# Side-chain replacements in a minibinder against small nuclear ribonucleoprotein E

The target is eukaryotic small nuclear ribonucleoprotein E.

Target sequence: MAYLGQGQKVQKVMVQPINLIFRYLQNRSRIQVWLYEQVNMRIEGCIIGFDEYMNLVLDDAEEIHSKTKSRKQLGRIMLKGDNITLLQSVSN

Starting minibinder sequence: PPGPAFLITAEQGREGGAEGYLAKLRERYRRDIKAERPGISDADASRLVEARVFAFLERVYNIAGNQ

All structures and outcomes described here are model predictions, not experimental results.

## Ala10Arg + Arg59Gly

Ala10Arg + Arg59Gly is predicted to be deleterious relative to the starting design. In that design, binder Ala10 in helix 1 grazes target Leu25, and binder Arg59 in helix 3 hydrogen-bonds to the backbone of target Gly81. The candidate cannot be placed reliably on the target. Glycine cannot supply that side-chain bond and tends to destabilize helices, but the larger residue at position 10 may also contribute.

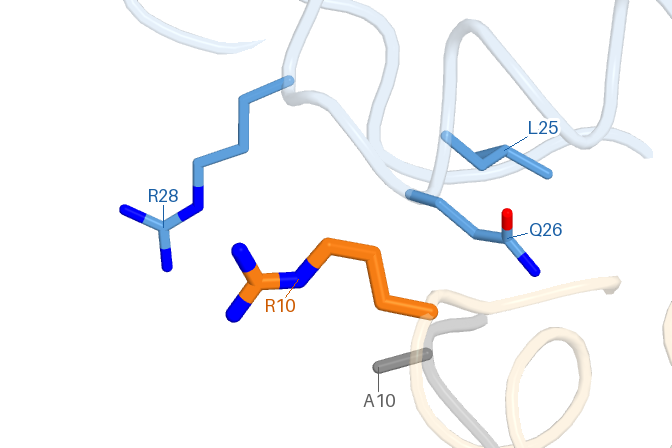
Binder Ala10Arg near target Leu25, Gln26 and Arg28, with the old side chain in gray, the new one in orange and target residues in blue. Only one of the repeated predictions is pictured each time, with dashes for its possible hydrogen bonds; the text goes by what most predictions agree on, which may be fewer bonds.

## Gly13Leu + Tyr21Ile

The pair Gly13Leu + Tyr21Ile is predicted to be neutral and is not carried forward. Binder Leu13 rests against target Phe22 and Gln26, where glycine makes a backbone hydrogen bond to Gln26. In helix 2, binder Ile21 retains target Phe22 but gives up the tyrosine's contact with Phe50 and its bond to the Glu52 backbone. Added packing, including binder Ile8 against target Phe50, may offset these losses.

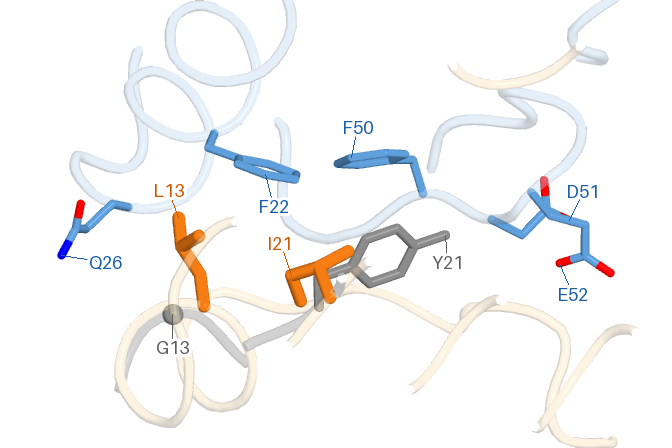
Binder Gly13Leu + Tyr21Ile with target Phe22, Gln26, Phe50 and Glu52.

## Val60Leu + Ile63Leu

A deleterious effect is predicted for Val60Leu + Ile63Leu. In helix 3 of the running best, Val60 sits against target Pro17, Ile18 and Met54, while binder Ile63 meets target Met54, Ile84 and Leu87 and shares a backbone hydrogen bond with Leu87. No dependable arrangement emerges for the candidate. Since both replacements preserve hydrophobicity, side-chain shape probably matters at one or both positions.

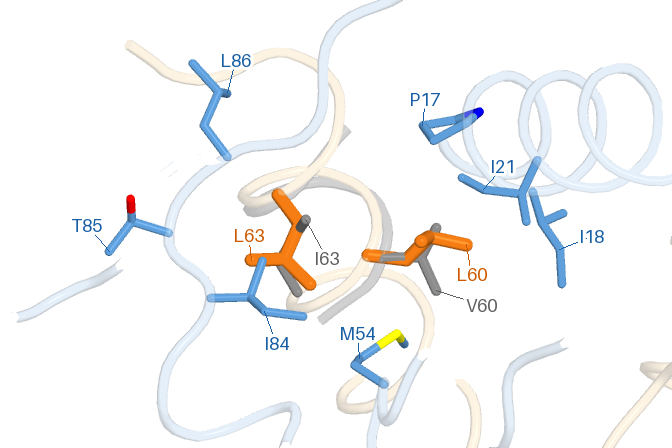
Binder Val60Leu + Ile63Leu among target Pro17, Ile18, Met54 and Ile84.

## Arg59Asp

Arg59Asp alone is predicted to be damaging. The binder's arginine donates a hydrogen bond to the backbone of target Gly81, whereas the aspartate's contacts are unknown because the modelled complex is uncertain. A short, negatively charged side chain is a poor partner for a backbone carbonyl. A need for a donor here would also fit the earlier candidate containing glycine.

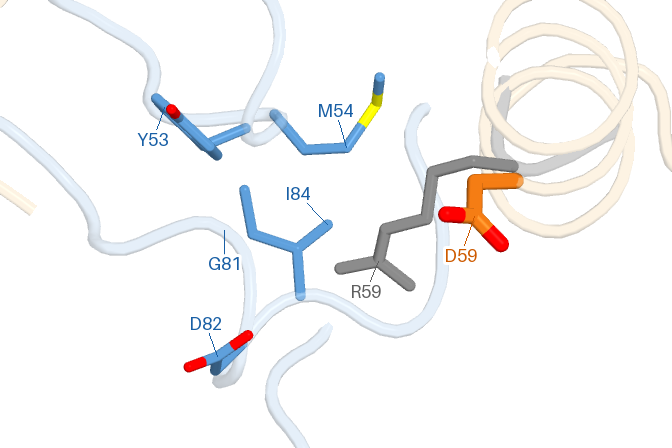
Binder Arg59Asp beside target Gly81, Asp82 and Ile84.

## Tyr21Asp + Tyr29Lys

Together, Tyr21Asp + Tyr29Lys are predicted to be strongly deleterious. Binder Tyr21 lies against target Phe22 and Phe50 and bonds to the Glu52 backbone, whereas binder Tyr29, further along helix 2, only skims target Glu52. The candidate's placement is unreliable. Putting a carboxylate beside aromatic rings seems the likelier cause, although the replacements are not tested separately.

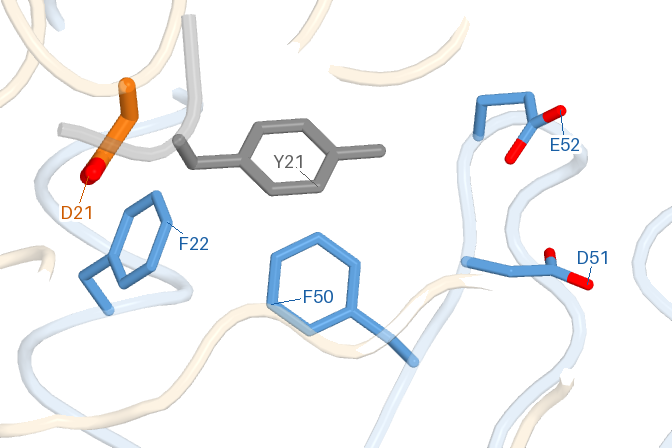
Binder Tyr21Asp with target Phe22, Phe50, Asp51 and Glu52.

## Ala5Pro + Ile8Val

Ala5Pro + Ile8Val is predicted to be beneficial and becomes the running best. Both original residues, in the binder's N-terminal loop, make only marginal contact. Binder Pro5 now rests on target Asp51, while binder Val8 meets target Phe22 and Phe50 and forms a backbone hydrogen bond with Phe50. Binder Ala10 also settles against target Leu25. Proline may stiffen the loop and the smaller valine may let it approach more closely, but neither can be credited alone.

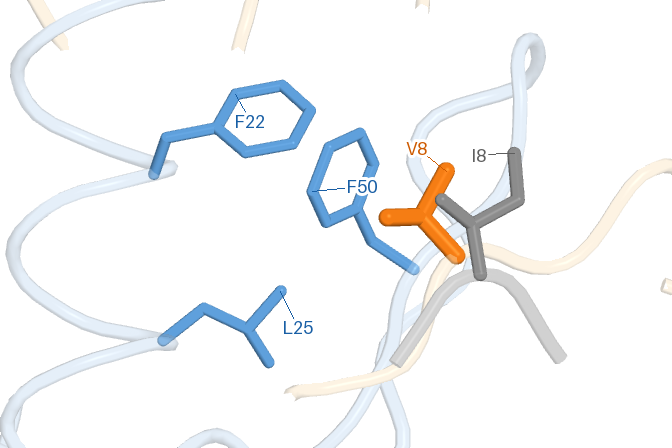
Binder Ile8Val with target Phe22, Leu25 and Phe50.

## Gly13Tyr + Tyr21Glu

The candidate carrying Gly13Tyr + Tyr21Glu is predicted to be severely damaging. In the running best, the Gly13 backbone bonds to target Gln26, and binder Tyr21 contacts target Phe22. The new complex is too uncertain to interpret. As with aspartate, an acid at position 21 probably suits this aromatic surface poorly, and tyrosine at position 13 could add crowding.

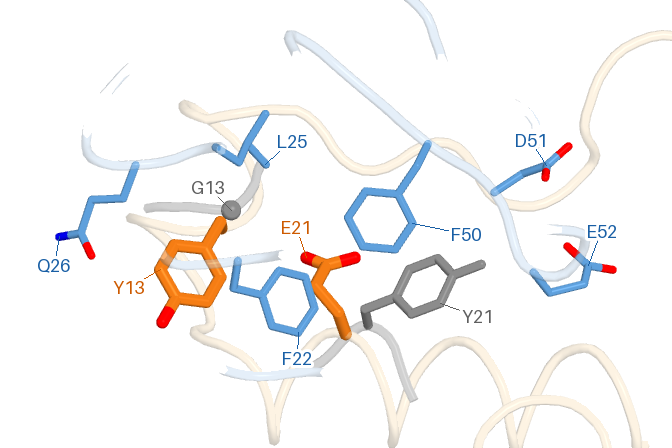
Binder Gly13Tyr + Tyr21Glu near target Phe22, Leu25, Gln26 and Phe50.

## Ala18Phe + Gly65Leu

For Ala18Phe + Gly65Leu, the predicted effect is strongly deleterious. Binder Ala18 in helix 2 nestles against target Ile18, Asn19 and Phe22, and binder Gly65 in the C-terminal loop brushes target Pro17. The candidate has no trustworthy bound arrangement. A phenyl ring may not fit where a methyl group sits, though losing glycine's flexibility could also matter.

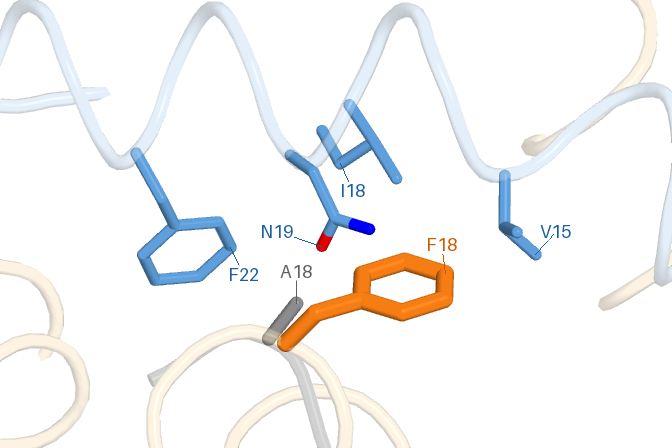
Binder Ala18Phe with target Val15, Ile18, Asn19 and Phe22.

## Phe6Leu + Arg28Lys

Phe6Leu + Arg28Lys is predicted to be advantageous, and both replacements join the running best. Binder Leu6 keeps the loop's backbone hydrogen bond to target Glu52, and binder Lys28 in helix 2 keeps the salt bridge to the same residue. These unchanged contacts do not explain the gain. A subtle repositioning may, since binder Val8, Ala64 and Gln67 acquire contacts with target Leu25, Leu87 and Leu20, respectively.

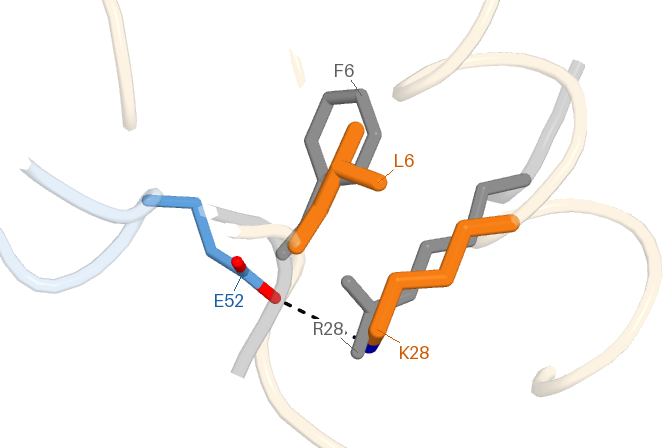
Binder Phe6Leu + Arg28Lys around target Glu52.

## Gly13Val + Ala64Asp

Combining Gly13Val + Ala64Asp is predicted to be deleterious. Binder Val13 touches target Phe22, Leu25 and Gln26 but lacks glycine's backbone bond to Gln26. In helix 3, binder Ala64 contacts target Ile21 and Leu87, whereas Asp64 meets target Pro17 instead. Nearby, binder Gly65 gains a backbone bond with target Leu87, but binder Ile63 loses target Ile84, and binder Gln67 loses target Leu20 and Tyr24. Charge on this nonpolar patch, the lost bond at position 13, or both may be responsible.

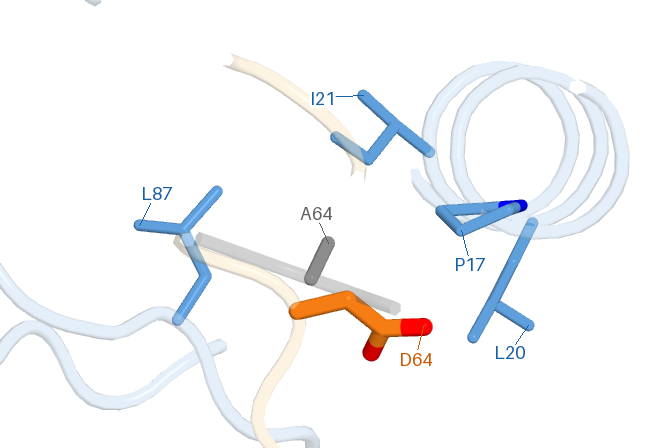
Binder Ala64Asp with target Pro17, Leu20, Ile21 and Leu87.

## Leu25Arg

The single binder replacement Leu25Arg is predicted to be severely damaging. The leucine, in helix 2, lies against target Glu52, and arginine forms a salt bridge with it instead. However, binder Leu6 and Tyr21 lose their hydrogen bonds to that glutamate, and binder Val8 loses contact with target Leu25. The new charge pair appears to disrupt a network worth more than the salt bridge itself.

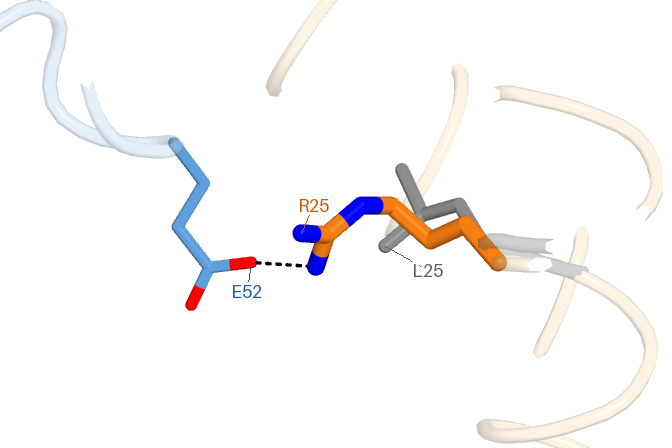
Binder Leu25Arg beside target Glu52, with the old binder superimposed on the new pose.

## Ala10Pro

Ala10Pro is predicted to be tolerated, with no clear change, so the running best keeps alanine. Binder Pro10 retains contact with target Leu25 and exchanges a backbone hydrogen bond with target Ile48 for packing against it, consistent with proline's lack of an amide hydrogen. Binder Ala64 and Gln67 also lose interactions with target Leu87 and Tyr24, respectively. The ring's nonpolar contact may compensate.

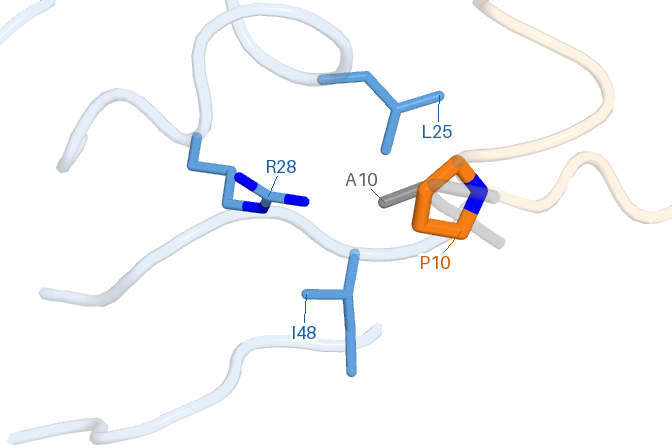
Binder Ala10Pro near target Leu25, Arg28 and Ile48.

## Gly13Ala

A beneficial effect is predicted for Gly13Ala, which is carried forward. Binder Ala13 preserves the backbone hydrogen bond to target Gln26 and adds contacts with target Phe22 and Leu25. Leucine and valine also reach this surface, but their candidates lack the bond. A methyl group plausibly adds packing and steadies helix 1 without displacing it, outweighing the contacts lost between binder Ala18 and target Asn19 and between binder Tyr21 and target Phe50.

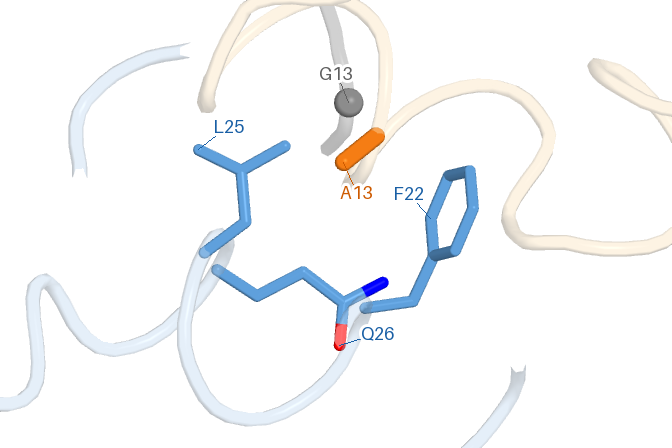
Binder Gly13Ala with target Phe22, Leu25 and Gln26.

## Tyr21Ile + Phe56Tyr

Tyr21Ile + Phe56Tyr is predicted to be strongly deleterious. Binder Ile21 still meets target Phe22 but cannot make the tyrosine's bond to the Glu52 backbone. In helix 3, binder Tyr56 keeps target Glu52, leaves Ile18, and gains Met54 and a hydrogen bond to the Asp51 backbone. Binder Pro5, Val8 and Ala18 also lose contacts. Because Tyr21Ile appears in a neutral candidate above, the added hydroxyl at position 56 is a suspect, but the different partner and background leave this open.

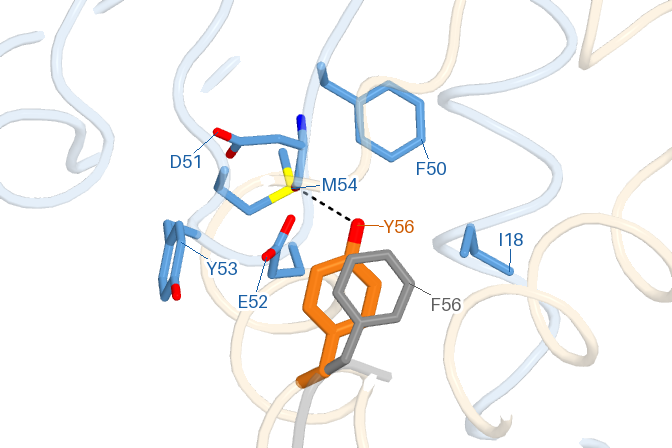
Binder Phe56Tyr among target Ile18, Asp51, Glu52 and Met54.

## Ala13Leu + Leu57Met

The replacements Ala13Leu + Leu57Met are predicted to be severely damaging. Binder Met57 in helix 3 contacts target Met14 and Ile18, just as leucine does. Binder Leu13 touches target Phe22, Leu25 and Gln26 but loses alanine's backbone bond, while binder Ala10 parts from target Leu25 and binder Arg14 from target Gln26. This suggests that the larger residue displaces helix 1. Leu13 is tolerated alongside Ile21 in the starting background, however, so any such cost depends on context, and Met57 may contribute.

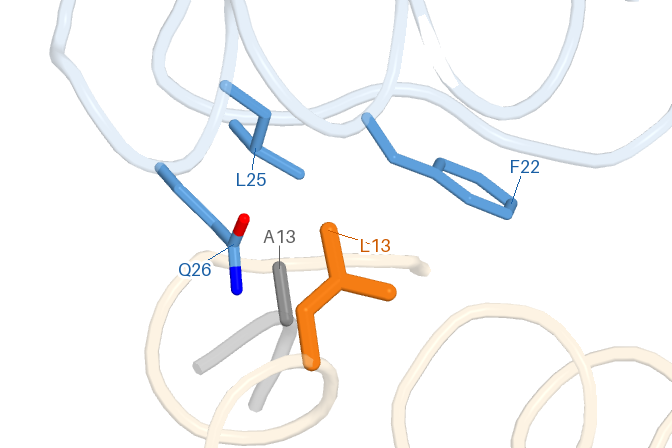
Binder Ala13Leu with target Phe22, Leu25 and Gln26.

## Leu7Trp + Arg14Lys

The predicted effect of Leu7Trp + Arg14Lys is neutral, and neither replacement is retained. Binder Leu7 contacts target Phe50, whereas tryptophan also spreads across target Gly49, Asp51, Asn55, Val57 and Met78. Binder Lys14 stays against target Gln26 but loses arginine's hydrogen bond to its backbone. The effects may cancel, or both may be small; broader contact does not by itself ensure a better design.

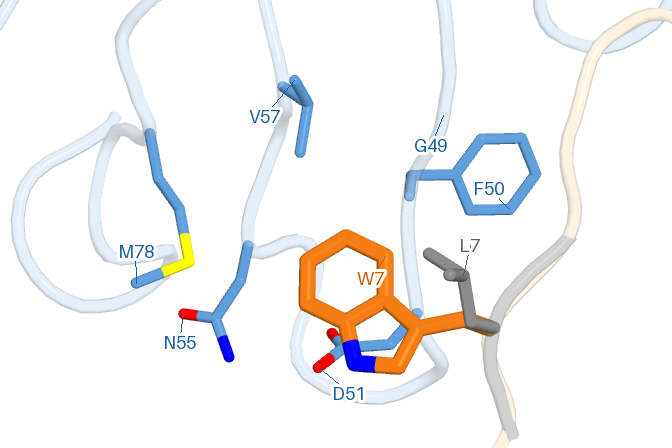
Binder Leu7Trp with target Gly49, Phe50, Asp51, Asn55, Val57 and Met78.

## Ala5Pro + Phe6Leu + Ile8Val + Gly13Ala + Arg28Lys

The best design overall carries Ala5Pro + Phe6Leu + Ile8Val + Gly13Ala + Arg28Lys. The combination is predicted to be strongly beneficial relative to the start, and its interface is modelled with confidence.

Final sequence: PPGPPLLVTAEQAREGGAEGYLAKLREKYRRDIKAERPGISDADASRLVEARVFAFLERVYNIAGNQ

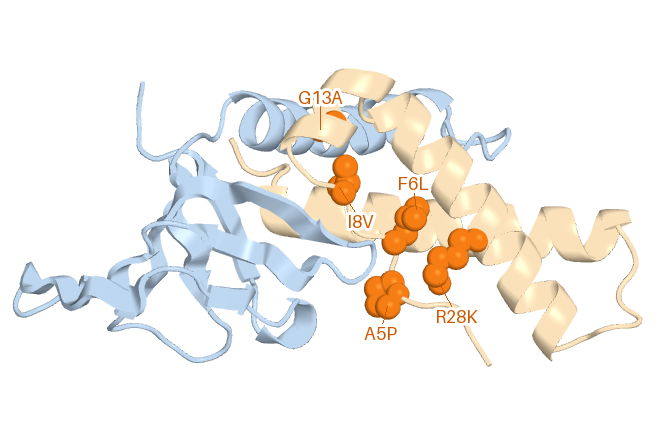
The whole final complex, with the target in pale blue, the binder in pale orange and side chains that differ from the start as orange spheres.

The predictions favor closely fitted nonpolar side chains supported by hydrogen bonds involving the backbone. In binder helix 3, Phe54, Phe56, Leu57, Val60, Tyr61, Ile63 and Ala64 cover a target surface that includes Met14, Pro17, Ile18, Ile21, Met54 and Leu87. Binder position 59 appears to need a long donor such as arginine to reach the backbone of target Gly81 and Ile84.

Around target Phe22, Leu25, Gln26 and Phe50, the favored binder has compact residues: Val8 in a loop containing Pro5, alanine or proline at position 10, and alanine at 13 and 18. Of these, only Ala13 shows a benefit in isolation. Target Glu52 is best served by the binder's Leu6 backbone, the Tyr21 hydroxyl, a nonpolar Leu25 and a positive charge at position 28.

The predictions disfavor aspartate at binder position 59 and, strongly, arginine at binder position 25. On the less certain evidence of paired replacements, they also argue against acids at binder positions 21 and 64, bulky residues at 13 and 18, tyrosine at 56, and leucine in place of the β-branched residues at 60 and 63.